Mutations in an antibody Fv modelled against a T9SS type A sorting domain

The starting design was an antibody Fv placed against a T9SS type A sorting domain-containing protein from Bacteroidota.

Target sequence: MANPLNQIKVFPNPATDVLNVDLGPSVSSEFTIQLISLQGSILGEWKIIGNRKQIFLPSSVTNGIYFVALRSKDHTFYHKVIITH

Starting design: VH: QVKLVQSGAEVKKPGASVKVSCKASGYTFTGSKYAWVRQAPGQGLEWIGEIDPGKGQPNYAQKFQGRATMTADTSTSTVYMELSSLRSEDTAVYYCARSHPDMTLLDVWGQGTTVTVSS VL: DIQMTQSPSSLSASVGDRVTITCQASQDILADANWYQQKPGKAPKLLIYYFKFYDSGVPSRFSGSGSGTDYTFTISSLQPEDIATYYCQQKEQDPTTFGGGTKVEIK

All structures and outcomes here were computed, and however plausible, they remain untested by experiment. Heavy- and light-chain residues carry the prefixes H: and L:, and target residues carry none. Numbering runs sequentially along each chain, not by an antibody scheme.

CDR-H3 lay against the target's N-terminal loop, where H:Arg98 touched Asn6 and H:His100 hydrogen-bonded to the backbone of Asn6 and Ile8. H:Met103 and H:Leu105 reached Phe77 on a strand. L:Tyr49, L:Tyr50, L:Phe51 and L:Phe53 covered a largely hydrophobic patch around Leu38, Phe67 and Tyr78. L:Leu30 rested on Ile65, and L:Glu92 formed a salt bridge with Lys80. Each mutant was compared with the reference, the best design up to that point.

(1) Predicted binding to the target after L:Leu30 to Met and L:Ala31 to Val improved. Methionine kept the Ile65 contact and the backbone hydrogen bond with Lys80, and also reached Ile82. Valine packed against Leu38, which alanine had only grazed. Elsewhere, H:Thr28 and H:Pro101 engaged Gln7, and H:Arg98 bonded to the Asn3 backbone. Fuller hydrophobic coverage may have helped, though neither mutation was tested alone. This mutant became the reference.

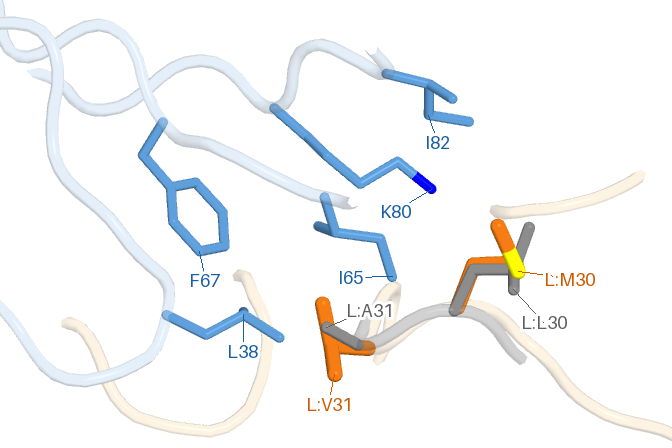
L:Leu30 to Met and L:Ala31 to Val, with old side chains in gray, new ones in orange, and target residues Leu38, Ile65, Phe67, Lys80 and Ile82 in blue. Throughout, dashed lines are the polar contacts of just the one model drawn; the text follows the consensus of the predictions, so the two can differ.

(2) Once H:His100 to Val was in the sequence, computed affinity was lower. Histidine had touched Asn6 and Phe77 and hydrogen-bonded to the Ile8 backbone, whereas valine retained only Asn6. Nearby contacts with Asn6, Gln7 and Lys9 also disappeared. Valine is shorter and has no polar group, so it probably could not tie the target's loop and strand together as the imidazole had. Histidine was retained.

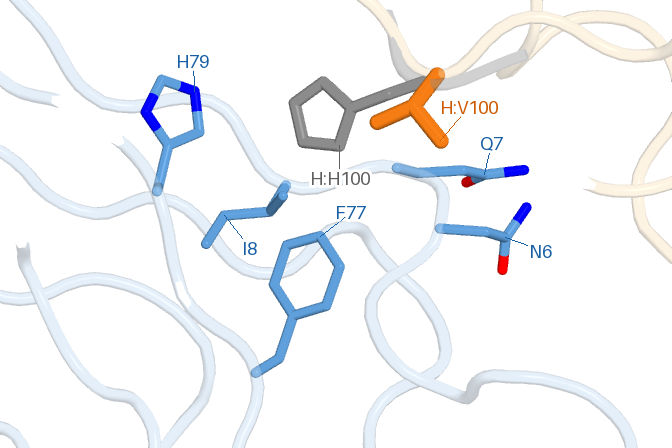
H:His100 to Val beside target residues Asn6, Gln7, Ile8 and Phe77.

(3) For the mutant combining L:Met30 to Leu and L:Glu92 to Ser, modelled affinity increased. The restored leucine gave up Ile82 but still met Ile65 and Lys80. Serine lost the salt bridge to Lys80 and formed nothing lasting in its place. These losses did not explain the gain, but they suggested that this salt bridge was dispensable. Both mutations were carried forward.

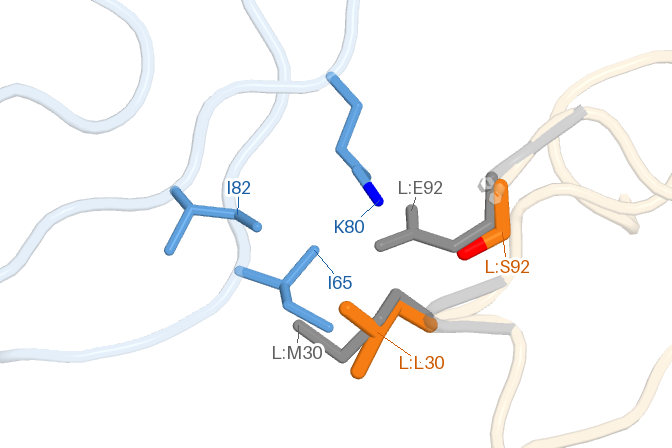
L:Met30 to Leu and L:Glu92 to Ser with target residues Ile65, Lys80 and Ile82.

(4) After H:Met103 to Gln, L:Ala33 to Leu and L:Tyr54 to Leu, predicted binding improved. Methionine had packed against Phe77, while the more polar glutamine only brushed Phe77 and His79. Neither light-chain position engaged the target consistently before or after, and L:Tyr50 lost a hydrogen bond to the Lys80 backbone. The contacts again left the gain unexplained. All three mutations entered the reference.

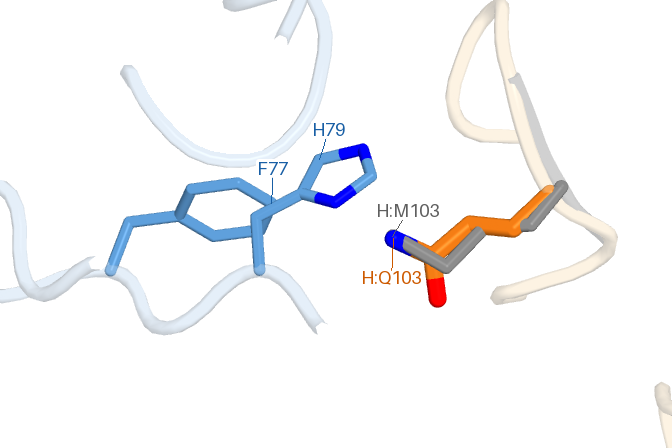
H:Met103 to Gln near target residues Phe77 and His79.

(5) With H:His100 to Pro, H:Pro101 to Lys and H:Leu106 to Phe in place, expected affinity was lower. H:Pro100 touched Asn6 but lost Phe77 and the Ile8 hydrogen bond. H:Lys101 did not replace proline's packing against Gln7 and Lys9, and position H:106 stayed out of the interface. The damage at H:100 resembled that in mutant 2, and a positive charge near Lys9 may have added to it. The mutant was discarded.

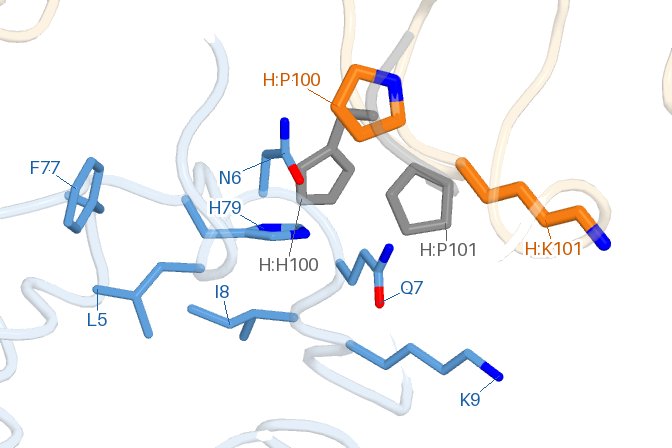
H:His100 to Pro and H:Pro101 to Lys with target residues Asn6, Gln7, Ile8, Lys9 and Phe77.

(6) The mutant carrying H:Tyr27 to Asp, H:Ser99 to Ile and L:Leu30 to Gly decreased in computed affinity. Neither heavy-chain position held a stable contact in either form, while glycine lost leucine's hold on Ile65 and Lys80. The Fv shifted, gaining contacts with Phe67, His79 and Lys80 through other residues but losing CDR-H3 contacts with Gln7, Ile8 and Lys9. Either a more flexible CDR-L1 or added bulk within CDR-H3 could have caused this. The reference stood.

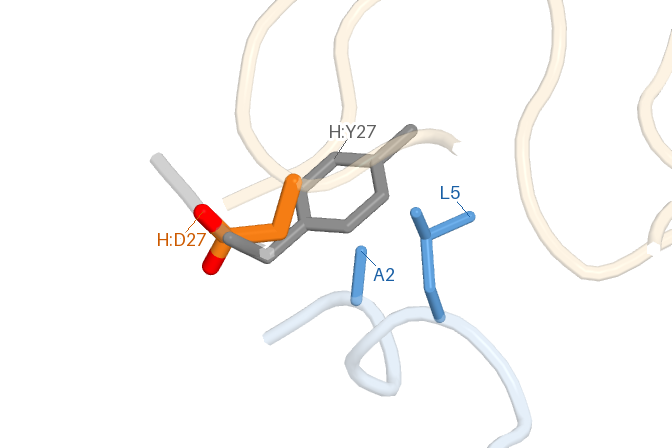
H:Tyr27 to Asp near target residues Ala2 and Leu5.

(7) Predicted binding after H:Asp107 to Asn and L:Phe53 to Glu was greatly reduced. The aspartate had only skimmed Asn3 and Asn6, whereas the phenylalanine had packed against Phe67 and Tyr78. The mutant could not be placed reliably on the target, so its contacts were unknown. Burying a carboxylate against aromatic rings is costly and was a plausible cause, although the heavy-chain mutation may have contributed. Neither was kept.

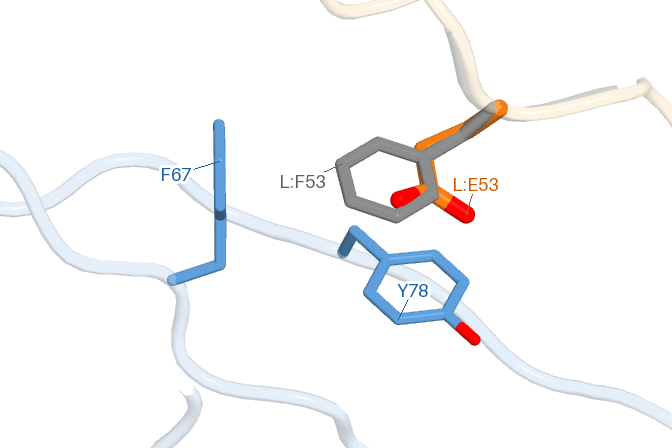
L:Phe53 to Glu, overlaid on the reference pose, with target residues Phe67 and Tyr78.

(8) Once H:His100 to Pro and H:Leu105 to His were introduced, modelled affinity was lower. Proline again kept Asn6 while losing Phe77 and the Ile8 bond. H:His105 met Phe77 as leucine had, and H:Gln103 gained packing against Phe77 and a hydrogen bond to His79. These strand contacts apparently could not compensate for removing H:His100, and the mutant was set aside.

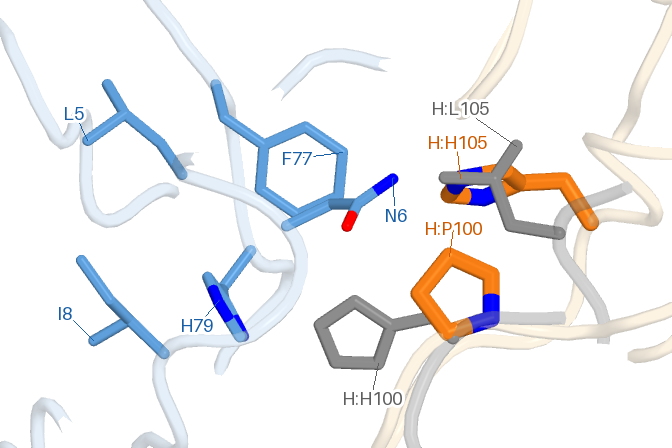
H:His100 to Pro and H:Leu105 to His beside target residues Asn6, Ile8, Phe77 and His79.

(9) The H:Ser32 to Tyr mutant's predicted affinity was roughly maintained. Serine had made no persistent contact in this reference, while tyrosine hydrogen-bonded to Asn6 and lay against Gln7. The new interactions may only have repaid the cost of displacing water from this polar loop. Serine stayed.

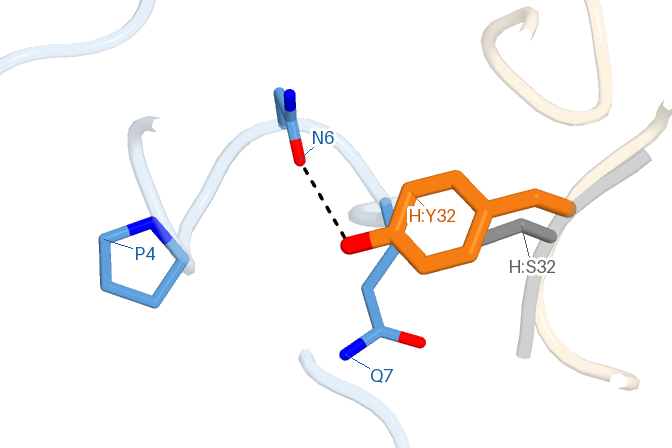
H:Ser32 to Tyr with target residues Pro4, Asn6 and Gln7.

(10) Computed binding after H:Ser99 to Thr, L:Tyr49 to Phe and L:Phe51 to Trp fell sharply. Without its hydroxyl, L:Phe49 still touched Tyr78 but lost the bond to its backbone and the Phe77 contact. Tryptophan kept phenylalanine's partners, Leu38 and Phe67, and position H:99 remained unengaged. The Fv moved, bringing H:Gln103 to the Tyr78 backbone and L:Val31 to Phe67, while CDR-H3 lost contacts with Gln7, Ile8 and Lys9. The missing hydroxyl was a candidate cause, as was extra bulk at the other sites. All three were dropped.

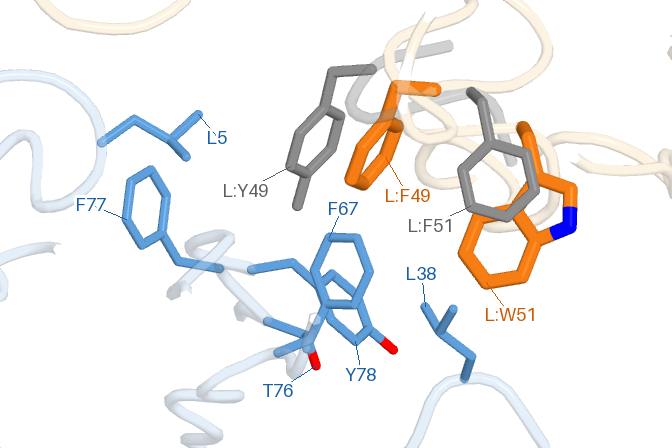
L:Tyr49 to Phe and L:Phe51 to Trp with target residues Leu38, Phe67, Phe77 and Tyr78.

(11) With L:Tyr50 to Thr in the sequence, predicted affinity was higher. Tyrosine had spread across Phe67, Tyr78, His79 and Lys80, whereas threonine touched only Phe67. However, L:Val31 now reached Phe67, H:Arg98 packed against Gln7, and H:Asp102 hydrogen-bonded to the Val10 backbone. The smaller side chain probably let the surrounding loops settle more favorably, suggesting that a residue with extensive contacts can still obstruct its neighbors. This mutant became the reference.

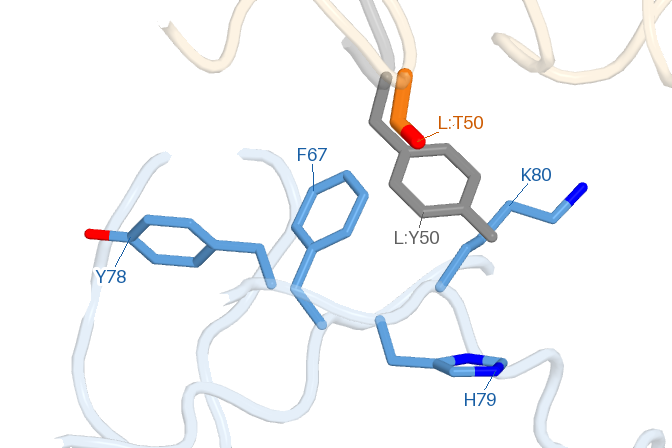
L:Tyr50 to Thr facing target residues Phe67, Tyr78, His79 and Lys80.

(12) For the mutant with H:Pro101 to Phe and H:Leu105 to Ile, modelled affinity stayed about level. Phenylalanine kept Lys9 and exchanged Gln7 packing for a main-chain hydrogen bond with Asn6, while isoleucine lost Phe77. H:Ser32, H:Arg98 and H:His100 also traded Gln7 contacts for Asn6 contacts, so gains and losses may have balanced. The reference was unchanged.

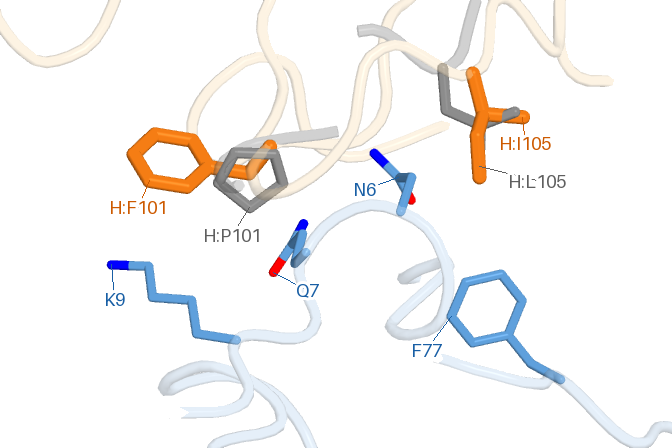
H:Pro101 to Phe and H:Leu105 to Ile with target residues Asn6, Gln7, Lys9 and Phe77.

(13) Expected binding after H:Leu105 to Val and L:Tyr49 to Phe was much weaker. Both positions lost Phe77, the hydrogen bond to the Tyr78 backbone vanished, and H:Arg98 and H:His100 left Gln7. Mutant 12 had tolerated losing the H:105 contact, while both mutants containing L:Phe49 fared very poorly. This implicated the tyrosine hydroxyl without isolating it. Neither mutation was adopted.

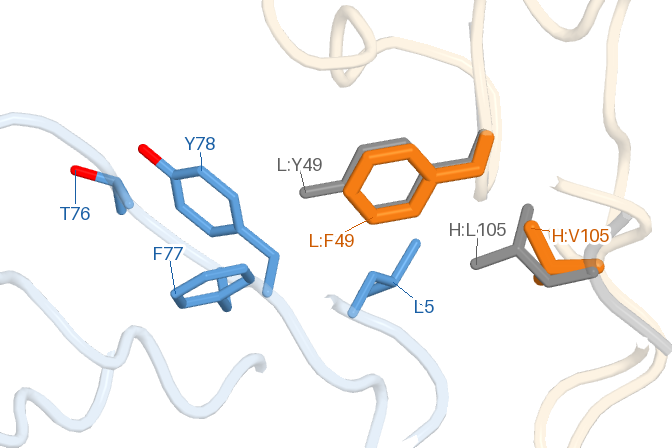
L:Tyr49 to Phe and H:Leu105 to Val near target residues Thr76, Phe77 and Tyr78.

(14) Once L:Val31 to Met and L:Thr50 to Tyr were present, computed affinity was lower. Methionine touched Leu38 instead of valine's Ile65 and Phe67. Tyrosine regained its broad footprint, but L:Asp32 stopped packing against Lys80 and L:Phe51 left Leu38. This agreed with the crowding inferred from mutant 11, although methionine's share was unknown. Valine and threonine remained.

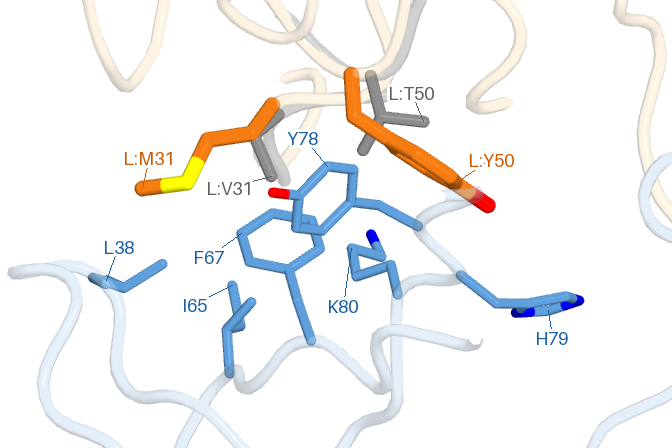
L:Thr50 to Tyr and L:Val31 to Met with target residues Leu38, Ile65, Phe67, Tyr78 and Lys80.

(15) The mutant combining H:Tyr27 to Glu, H:Asp107 to Glu and L:Asp32 to Tyr showed a large decrease in predicted affinity. In the reference, H:Tyr27 lay against Gln7, H:Asp107 hydrogen-bonded to Asn6, and L:Asp32 formed a salt bridge with Lys80. No dependable arrangement emerged for the mutant. Tyrosine could not have preserved the charge pair, and the glutamates may have disturbed contacts with the N-terminal loop, but the causes were inseparable. It was not carried forward.

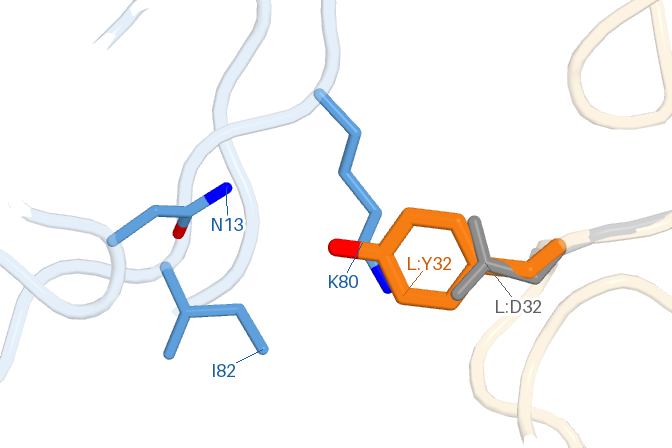
L:Asp32 to Tyr, superimposed on the reference pose, with target residues Asn13, Lys80 and Ile82.

(16) Modelled binding after H:Val108 to Ala, L:Asp32 to Ser and L:Phe51 to Leu was strongly reduced. H:Val108 had scarcely reached Ala2, but L:Asp32 had paired with Lys80 and L:Phe51 had covered Leu38 and Phe67. The mutant's position on the target was again uncertain. Loss of the negative charge, shared with mutant 15, and loss of the aromatic ring were both possible causes. The reference was kept.

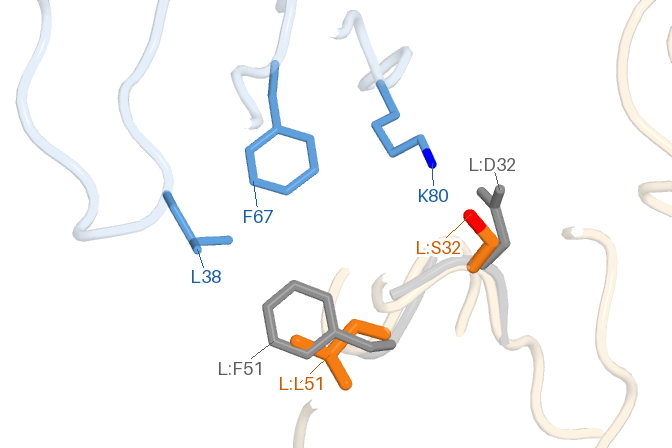
L:Asp32 to Ser and L:Phe51 to Leu, overlaid on the reference pose, with target residues Leu38, Phe67 and Lys80.

(17) With L:Ser56 to Thr in place, expected affinity was essentially unchanged. Serine had rested against Asn3, while threonine lightly brushed Met1, Asn3 and His75. This apparently peripheral site tolerated the added methyl group, but the mutation was not retained.

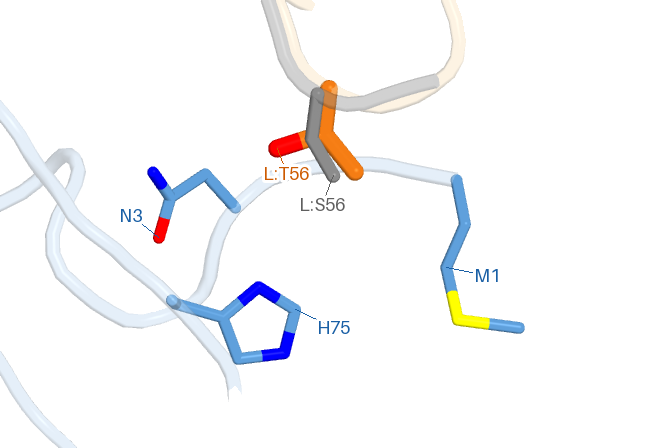
L:Ser56 to Thr near target residues Met1, Asn3 and His75.

(18) The H:Gly31 to Asn mutant's computed affinity was about the same. Glycine had grazed Gln7, and asparagine added only a glancing contact with Pro25, probably too little to matter. Glycine was kept.

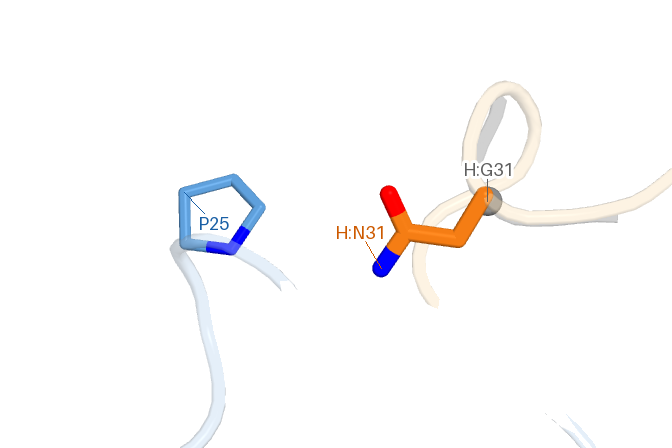
H:Gly31 to Asn beside target residue Pro25.

The best design overall was mutant 11, which had a confidently modelled interface and was predicted to bind far better than the starting design. It carried H:Met103 to Gln, L:Ala31 to Val, L:Ala33 to Leu, L:Tyr50 to Thr, L:Tyr54 to Leu and L:Glu92 to Ser.

Final design: VH: QVKLVQSGAEVKKPGASVKVSCKASGYTFTGSKYAWVRQAPGQGLEWIGEIDPGKGQPNYAQKFQGRATMTADTSTSTVYMELSSLRSEDTAVYYCARSHPDQTLLDVWGQGTTVTVSS VL: DIQMTQSPSSLSASVGDRVTITCQASQDILVDLNWYQQKPGKAPKLLIYTFKFLDSGVPSRFSGSGSGTDYTFTISSLQPEDIATYYCQQKSQDPTTFGGGTKVEIK

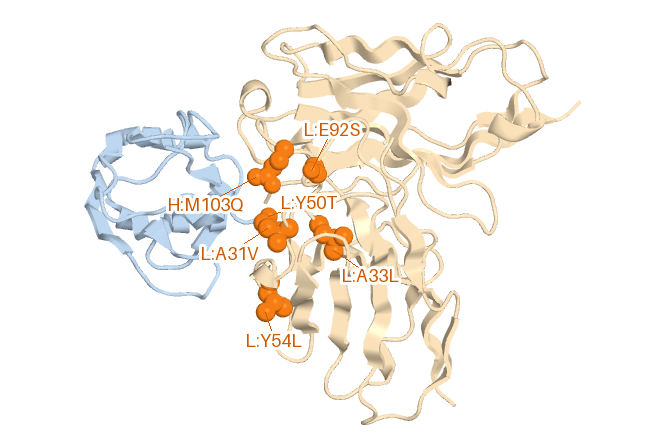
The whole final complex, with the target in pale blue, the binder in pale orange, and side chains that differ from the start as orange spheres.

The predictions favored a binder that met the target's N-terminal segment with hydrogen bonds and its strand face with hydrophobic side chains. In the heavy chain, the clearest preference was histidine at H:100, which linked the Ile8 backbone to Phe77. It was accompanied by polar contacts from H:Arg98 and H:Asp107 to Asn6, H:Ser32 to Gln7, and H:Asp102 to the Val10 backbone.

In the light chain, the clearest preference was compact threonine over tyrosine at L:50. Evidence from combined mutations also favored tyrosine at L:49 for the Tyr78 backbone, phenylalanines at L:51 and L:53 around Phe67, aliphatic residues at L:30 and L:31 over Ile65, and aspartate at L:32 opposite Lys80. The substitutions tried at H:31, H:32 and L:56 made little difference. The predictions argued against valine or proline at H:100 and a bulky ring at L:50 and, less directly, against removing the L:Tyr49 hydroxyl, neutralizing L:Asp32, or placing a charge against Phe67 and Tyr78.